Sequence changes in a minibinder against a Planctomycetaceae universal stress protein

The starting design is a 63-residue minibinder that lays its first helix and third strand against the universal stress protein of a Planctomycetaceae bacterium. All structures are models, and whether a mutation strengthens, weakens or maintains binding is assessed by computation, not by experiment.

Target: MINMRRILLPTDFSHFSQPAVLFACGLVDKFHAELHVLHVEEDLRDLLPDFGMGIDLQPFREAWTQSHDKREVEILARLSDVLDHEWKQGKQTTIAAKNGKPDLEITQYANEHEIDLIVMGTHGRTGLSHAMIGSVAEKIIRMAPCPVMTIRAGEHQFEMP

Starting design: MKEEERKEYFEDFKDFLITQLEFYTKSGKEYVEFDESKEEFEVNEDGNLVLKYPGIEVELTLK

The binder's strand pairs through its backbone with target V148, T150 and R152. Binder F13, F16, L17 and V58 cover a hydrophobic patch that includes target F23, L27, M149 and I151. Each step mutates the template, meaning the best design so far, and is compared with it. Mutations always refer to the binder.

Step 1 combines D12A, K29I and K63P. Binder D12 has no lasting contact, K29 forms a salt bridge with target E159, and K63 hydrogen-bonds to the backbone of target I141 while lying against A144 and C146. Predicted binding is essentially unchanged, and the template stays. The alanine meets target I2 and the proline meets target C146 and P147, perhaps offsetting the lost salt bridge and hydrogen bond.

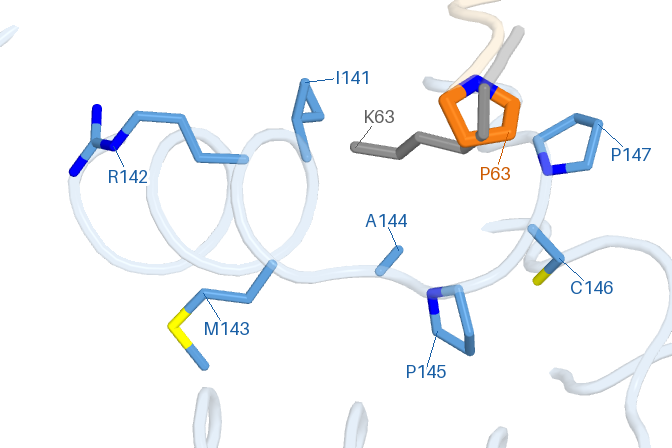
K63P beside target I141 to P147, with the old side chain gray, the new one orange and target residues blue. The close-ups each come from a single predicted structure, whose polar contacts are dashed; the description keeps to bonds found in a majority of the models.

Step 2 introduces E57Y and L62Y. Binder E57 makes both a salt bridge and backbone bonding with target R152, and L62 rests on target P147. The variant comes out level in the prediction and is not kept. Y57 retains the backbone pairing and leans on the arginine, possibly compensating for the salt bridge, while Y62 loses touch with the target.

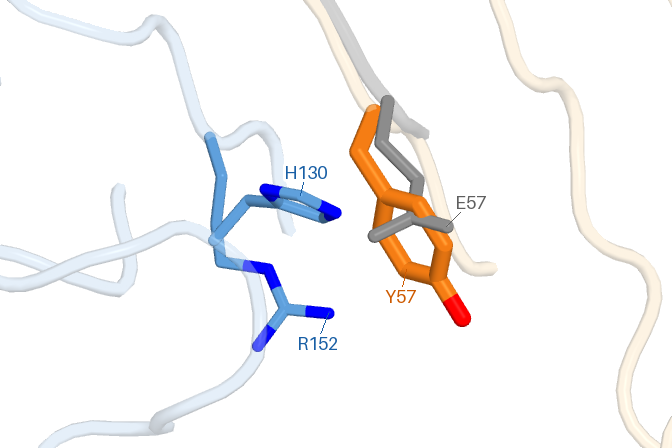
E57Y with target H130 and R152.

Step 3 makes L17M, in the helix, and V58L, in the strand. Both original residues touch target F23 and M149, and V58 also reaches I151. The modelled interaction holds about steady, leaving the template in place. M17 only grazes its partners and L58 keeps target F23 and I151 but not M149, so these longer side chains appear to fit no better.

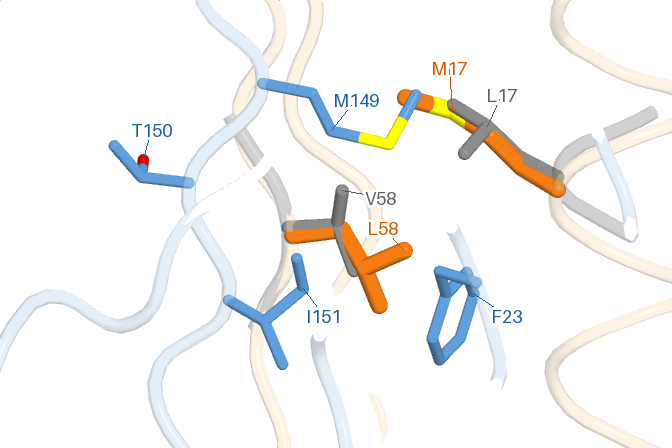
V58L and L17M with target F23, M149, T150 and I151.

Step 4 is Y24M, replacing a helix tyrosine that lies against target P19, L22 and F158. It is predicted to improve binding and becomes the template. The methionine trades target P19 for F23, and binder I56 gains target A153 and F158. A slender, flexible side chain may settle among these hydrophobic residues more easily than a rigid ring.

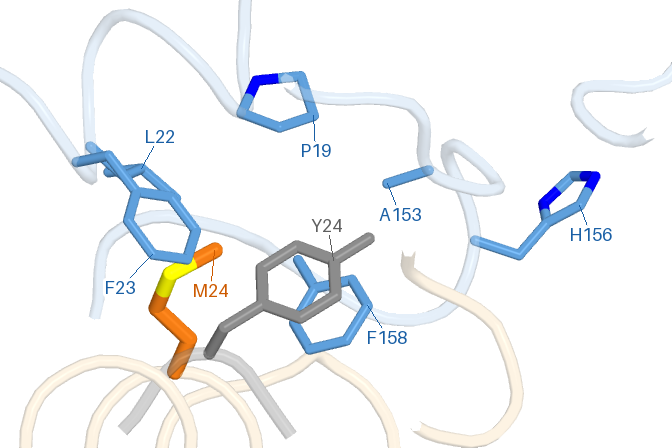
Y24M with target P19, L22, F23, A153, H156 and F158.

Step 5 pairs K29I with K63P. In this template K29 has no persistent partner, while K63 hydrogen-bonds to the backbone of target I141 and R142. The pair comes out behind in the prediction and is dropped. I29 merely brushes target L22, and P63 sits on target C146 and P147 without the hydrogen bonds. Their loss is a plausible cause, although step 1 tolerated both mutations in a different setting.

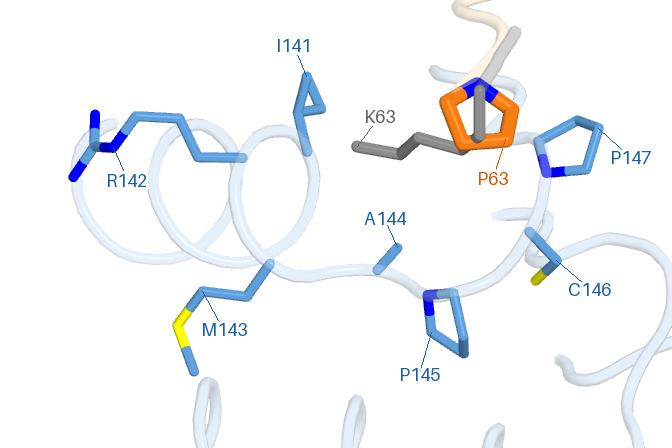
K63P with target residues I141 through P147.

Step 6 tests T61I alone. This strand threonine touches target I141 and pairs with the backbone of target V148. Modelled binding stays much the same, and so does the template. Isoleucine preserves both interactions and adds packing against V148, apparently too little to matter by itself.

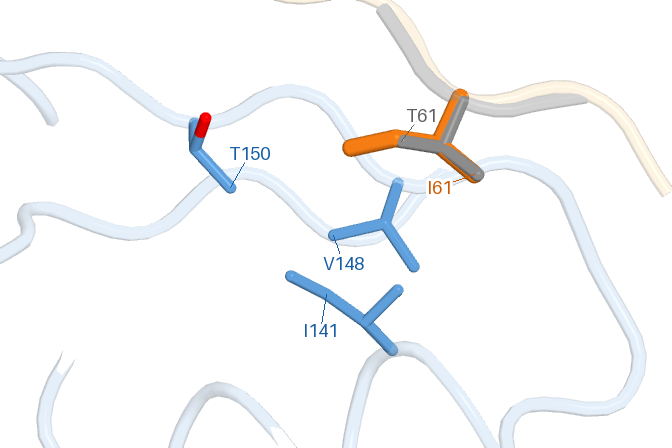
T61I with target I141, V148 and T150.

Step 7 brings together D12A, K29I and T61I. Here D12 lies against target I2, K29 is unengaged, and T61 sits as before. The modelled interaction gets stronger, and all three mutations are carried forward. A12 touches target I2, I29 rests on target L22, and I61 covers target I141 and V148. Binder D15 also gains a salt bridge with target K30. Matching nonpolar side chains to nonpolar neighbors probably helps, but no single mutation can be credited.

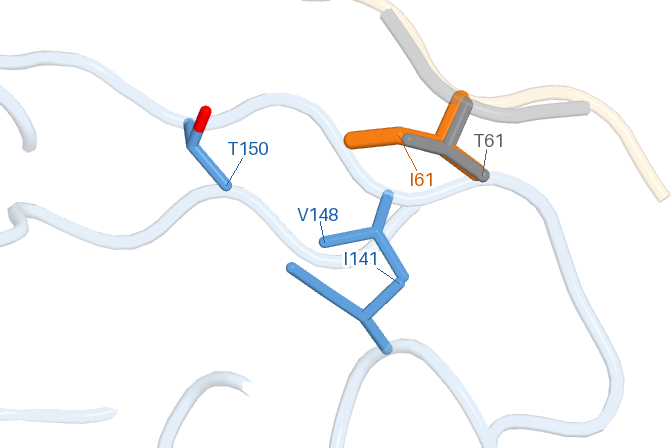
T61I alongside target I141, V148 and T150.

Step 8 applies T19E in the helix and E33P in a loop, where neither original residue has a stable target contact. The result is superior by the score and becomes the template. E19 takes over from binder D15 as the salt-bridge partner of target K30. Binder Y9 gains a hydrogen bond to the backbone of target N3, and binder Y31 meets target Q157. The glutamate may be better placed for the lysine, or P33, which makes no contact, may stiffen its loop; the two effects are not separated.

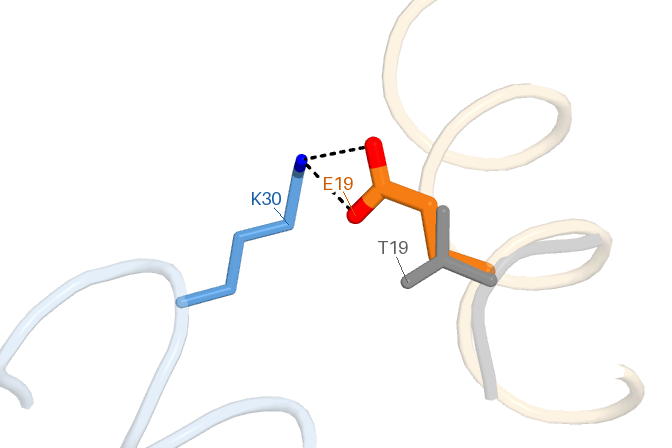
T19E with target K30.

Step 9 is E11P, at a helix position that does not engage the target. It is predicted to impair binding and is discarded. The proline makes no contact either, but binder E8 loses target M1, and the bond from binder Y9 to target N3 disappears. Proline lacks the amide hydrogen that a helix needs, so it probably distorts this stretch.

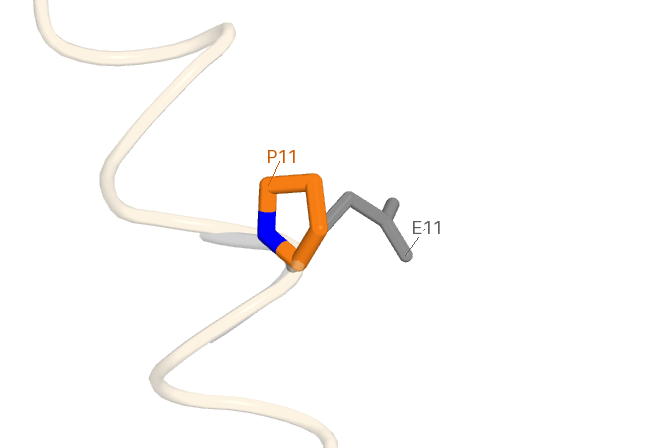
E11P, with no target residue near enough to be drawn.

Step 10 combines D15E and M24L. Binder D15 now has no regular partner, whereas M24 lies against target F23 and F158. The variant comes out far behind in the prediction, and the template stands. L24 keeps those neighbors and adds target L22, while E15 finds none. Binder E19 loses target K30 and binder Y9 loses its bond to target N3, suggesting a shifted helix, though this step cannot say which mutation is responsible.

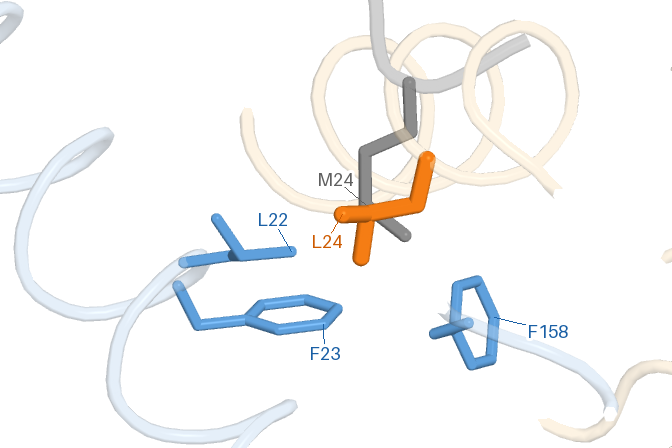
M24L with target L22, F23 and F158.

Step 11 joins E11P and M24L with I56V, which shortens a strand residue touching target F23, I151 and F158. The modelled interaction gets much weaker, and none of the mutations is retained. V56 contacts target A153 and F158 but no longer F23 or I151, and the bond to target N3 is lost again. Thinner packing may contribute, but the helix proline and the leucine are also suspects.

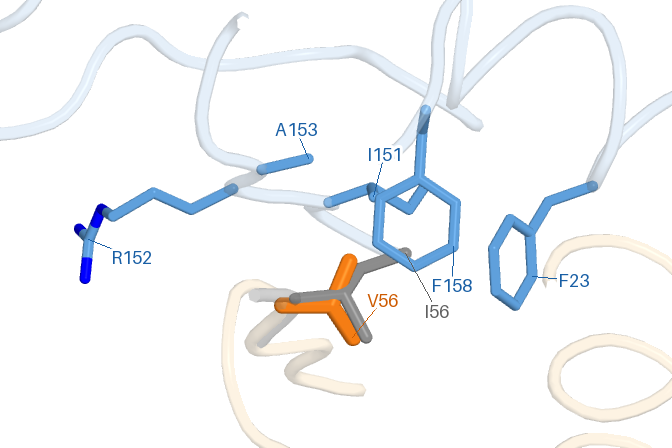
I56V with target F23, I151, R152, A153 and F158.

Step 12 takes D15E on its own, lengthening the unpaired aspartate. Predicted binding is about equal, so the template is unaltered. E15 forms a salt bridge with target K30, which probably adds little because binder E19 already serves that lysine. This points to M24L as the main problem in step 10.

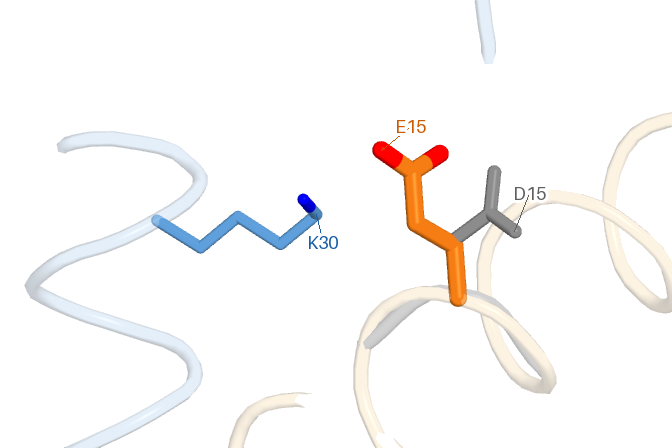
D15E with target K30.

Step 13 makes F10R in the helix and V32G in a loop, both at positions without sustained target contact. The prediction shows no clear difference, and the pair is not adopted. Neither new residue reaches the target, which may explain why such drastic substitutions are tolerated.

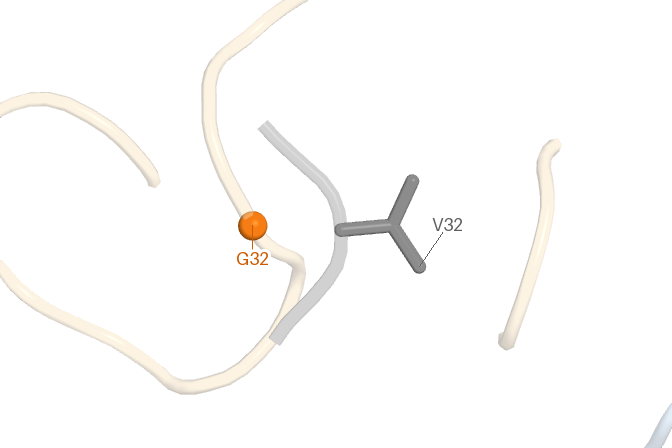
V32G, with no target residue within drawing range.

Step 14 isolates M24L, replacing the methionine that touches target F23 and F158. It is predicted to diminish binding greatly and is set aside. Leucine contacts target L22 and F23 but not F158, and binder E8, Y9 and Y31 lose interactions. Since L24 did reach F158 in steps 10 and 11, that missing contact cannot be the whole explanation. More likely, its branched shape seats the helix less well than methionine does.

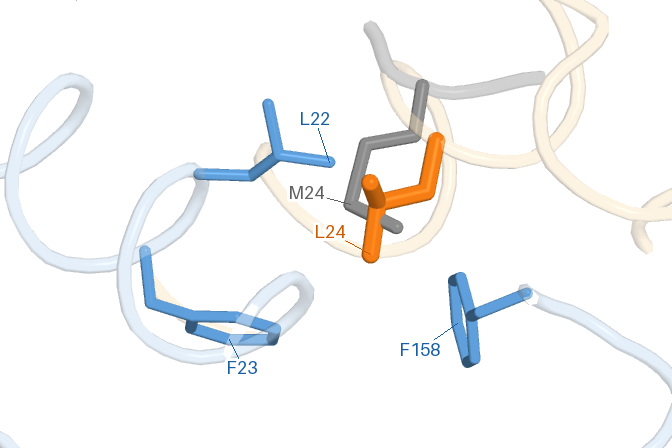
M24L among target L22, F23 and F158.

Step 15 introduces Y31Q and K63F. Binder Y31 rests on target Q157, and K63 bonds to the backbone of target I141 and touches A144 and C146. This variant is inferior by the score and is not kept. Q31 loses its contact, F63 lies along target P145, C146 and P147 without the hydrogen bond, and binder Y9 again releases target N3. Either mutation could account for the decline.

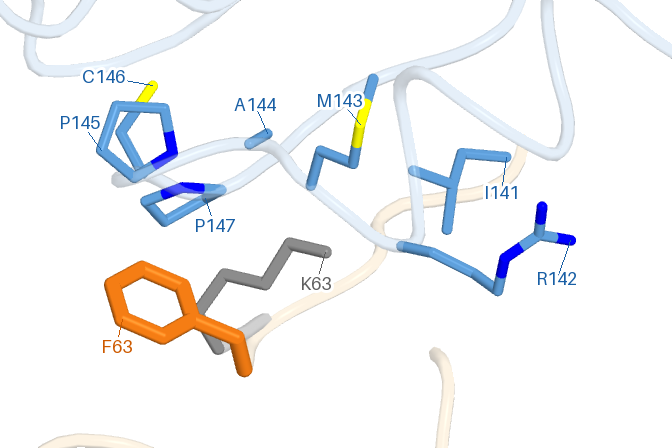
K63F with target residues I141 through P147.

Step 16 combines M24L, E39I and K63P. Binder M24 and K63 start with the contacts just described, and the loop residue E39 has none. Modelled binding weakens, and the template is retained. L24 touches target P19, L22 and F158, I39 stays off the interface, and P63 forfeits the bond to target I141. Binder E8 and Y9 lose their hold on target M1 and N3. The setback is smaller than with M24L alone, which the contacts do not explain.

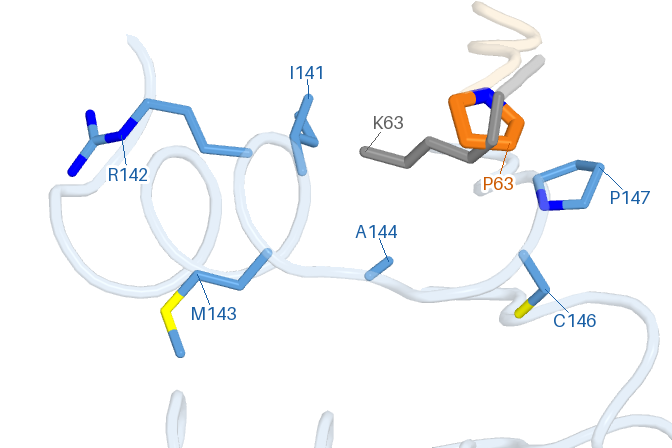
K63P with target I141, R142, M143, A144, C146 and P147.

The best design overall is that of step 8, carrying D12A, T19E, Y24M, K29I, E33P and T61I. It comes out far ahead of the start in the prediction, and its interface is modelled with confidence.

Final design: MKEEERKEYFEAFKDFLIEQLEFMTKSGIEYVPFDESKEEFEVNEDGNLVLKYPGIEVELILK

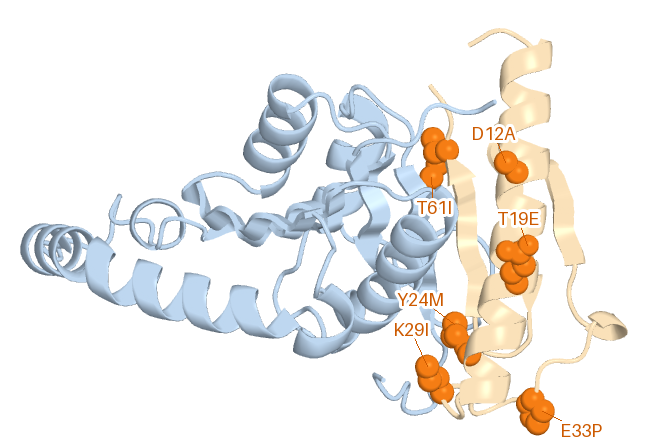
The final complex, with the target pale blue, the binder pale orange and side chains that differ from the start as orange spheres.

Against this target, the predictions favor a strand that pairs with target V148, T150 and R152, beside hydrophobic binder residues 13, 16, 17, 56 and 58 covering the patch around target F23 and M149. Position 24 is the clearest single preference, with methionine ahead of tyrosine and far ahead of leucine. Nonpolar residues at 12, 29 and 61 are favored as a group, facing target I2, L22 and I141 respectively. Glutamate at 19, opposite target K30, is favored together with proline at 33, while a further salt bridge from position 15 brings no predicted gain.

The predictions also favor keeping lysine at 63 for its hydrogen bond to the target backbone, although it was never changed alone. Binder E8 and Y9 are best left seated on the target's N-terminus, since every variant that fell behind the step 8 design lost the bond to target N3. The clearest things to avoid are leucine at 24 and proline within the helix at 11.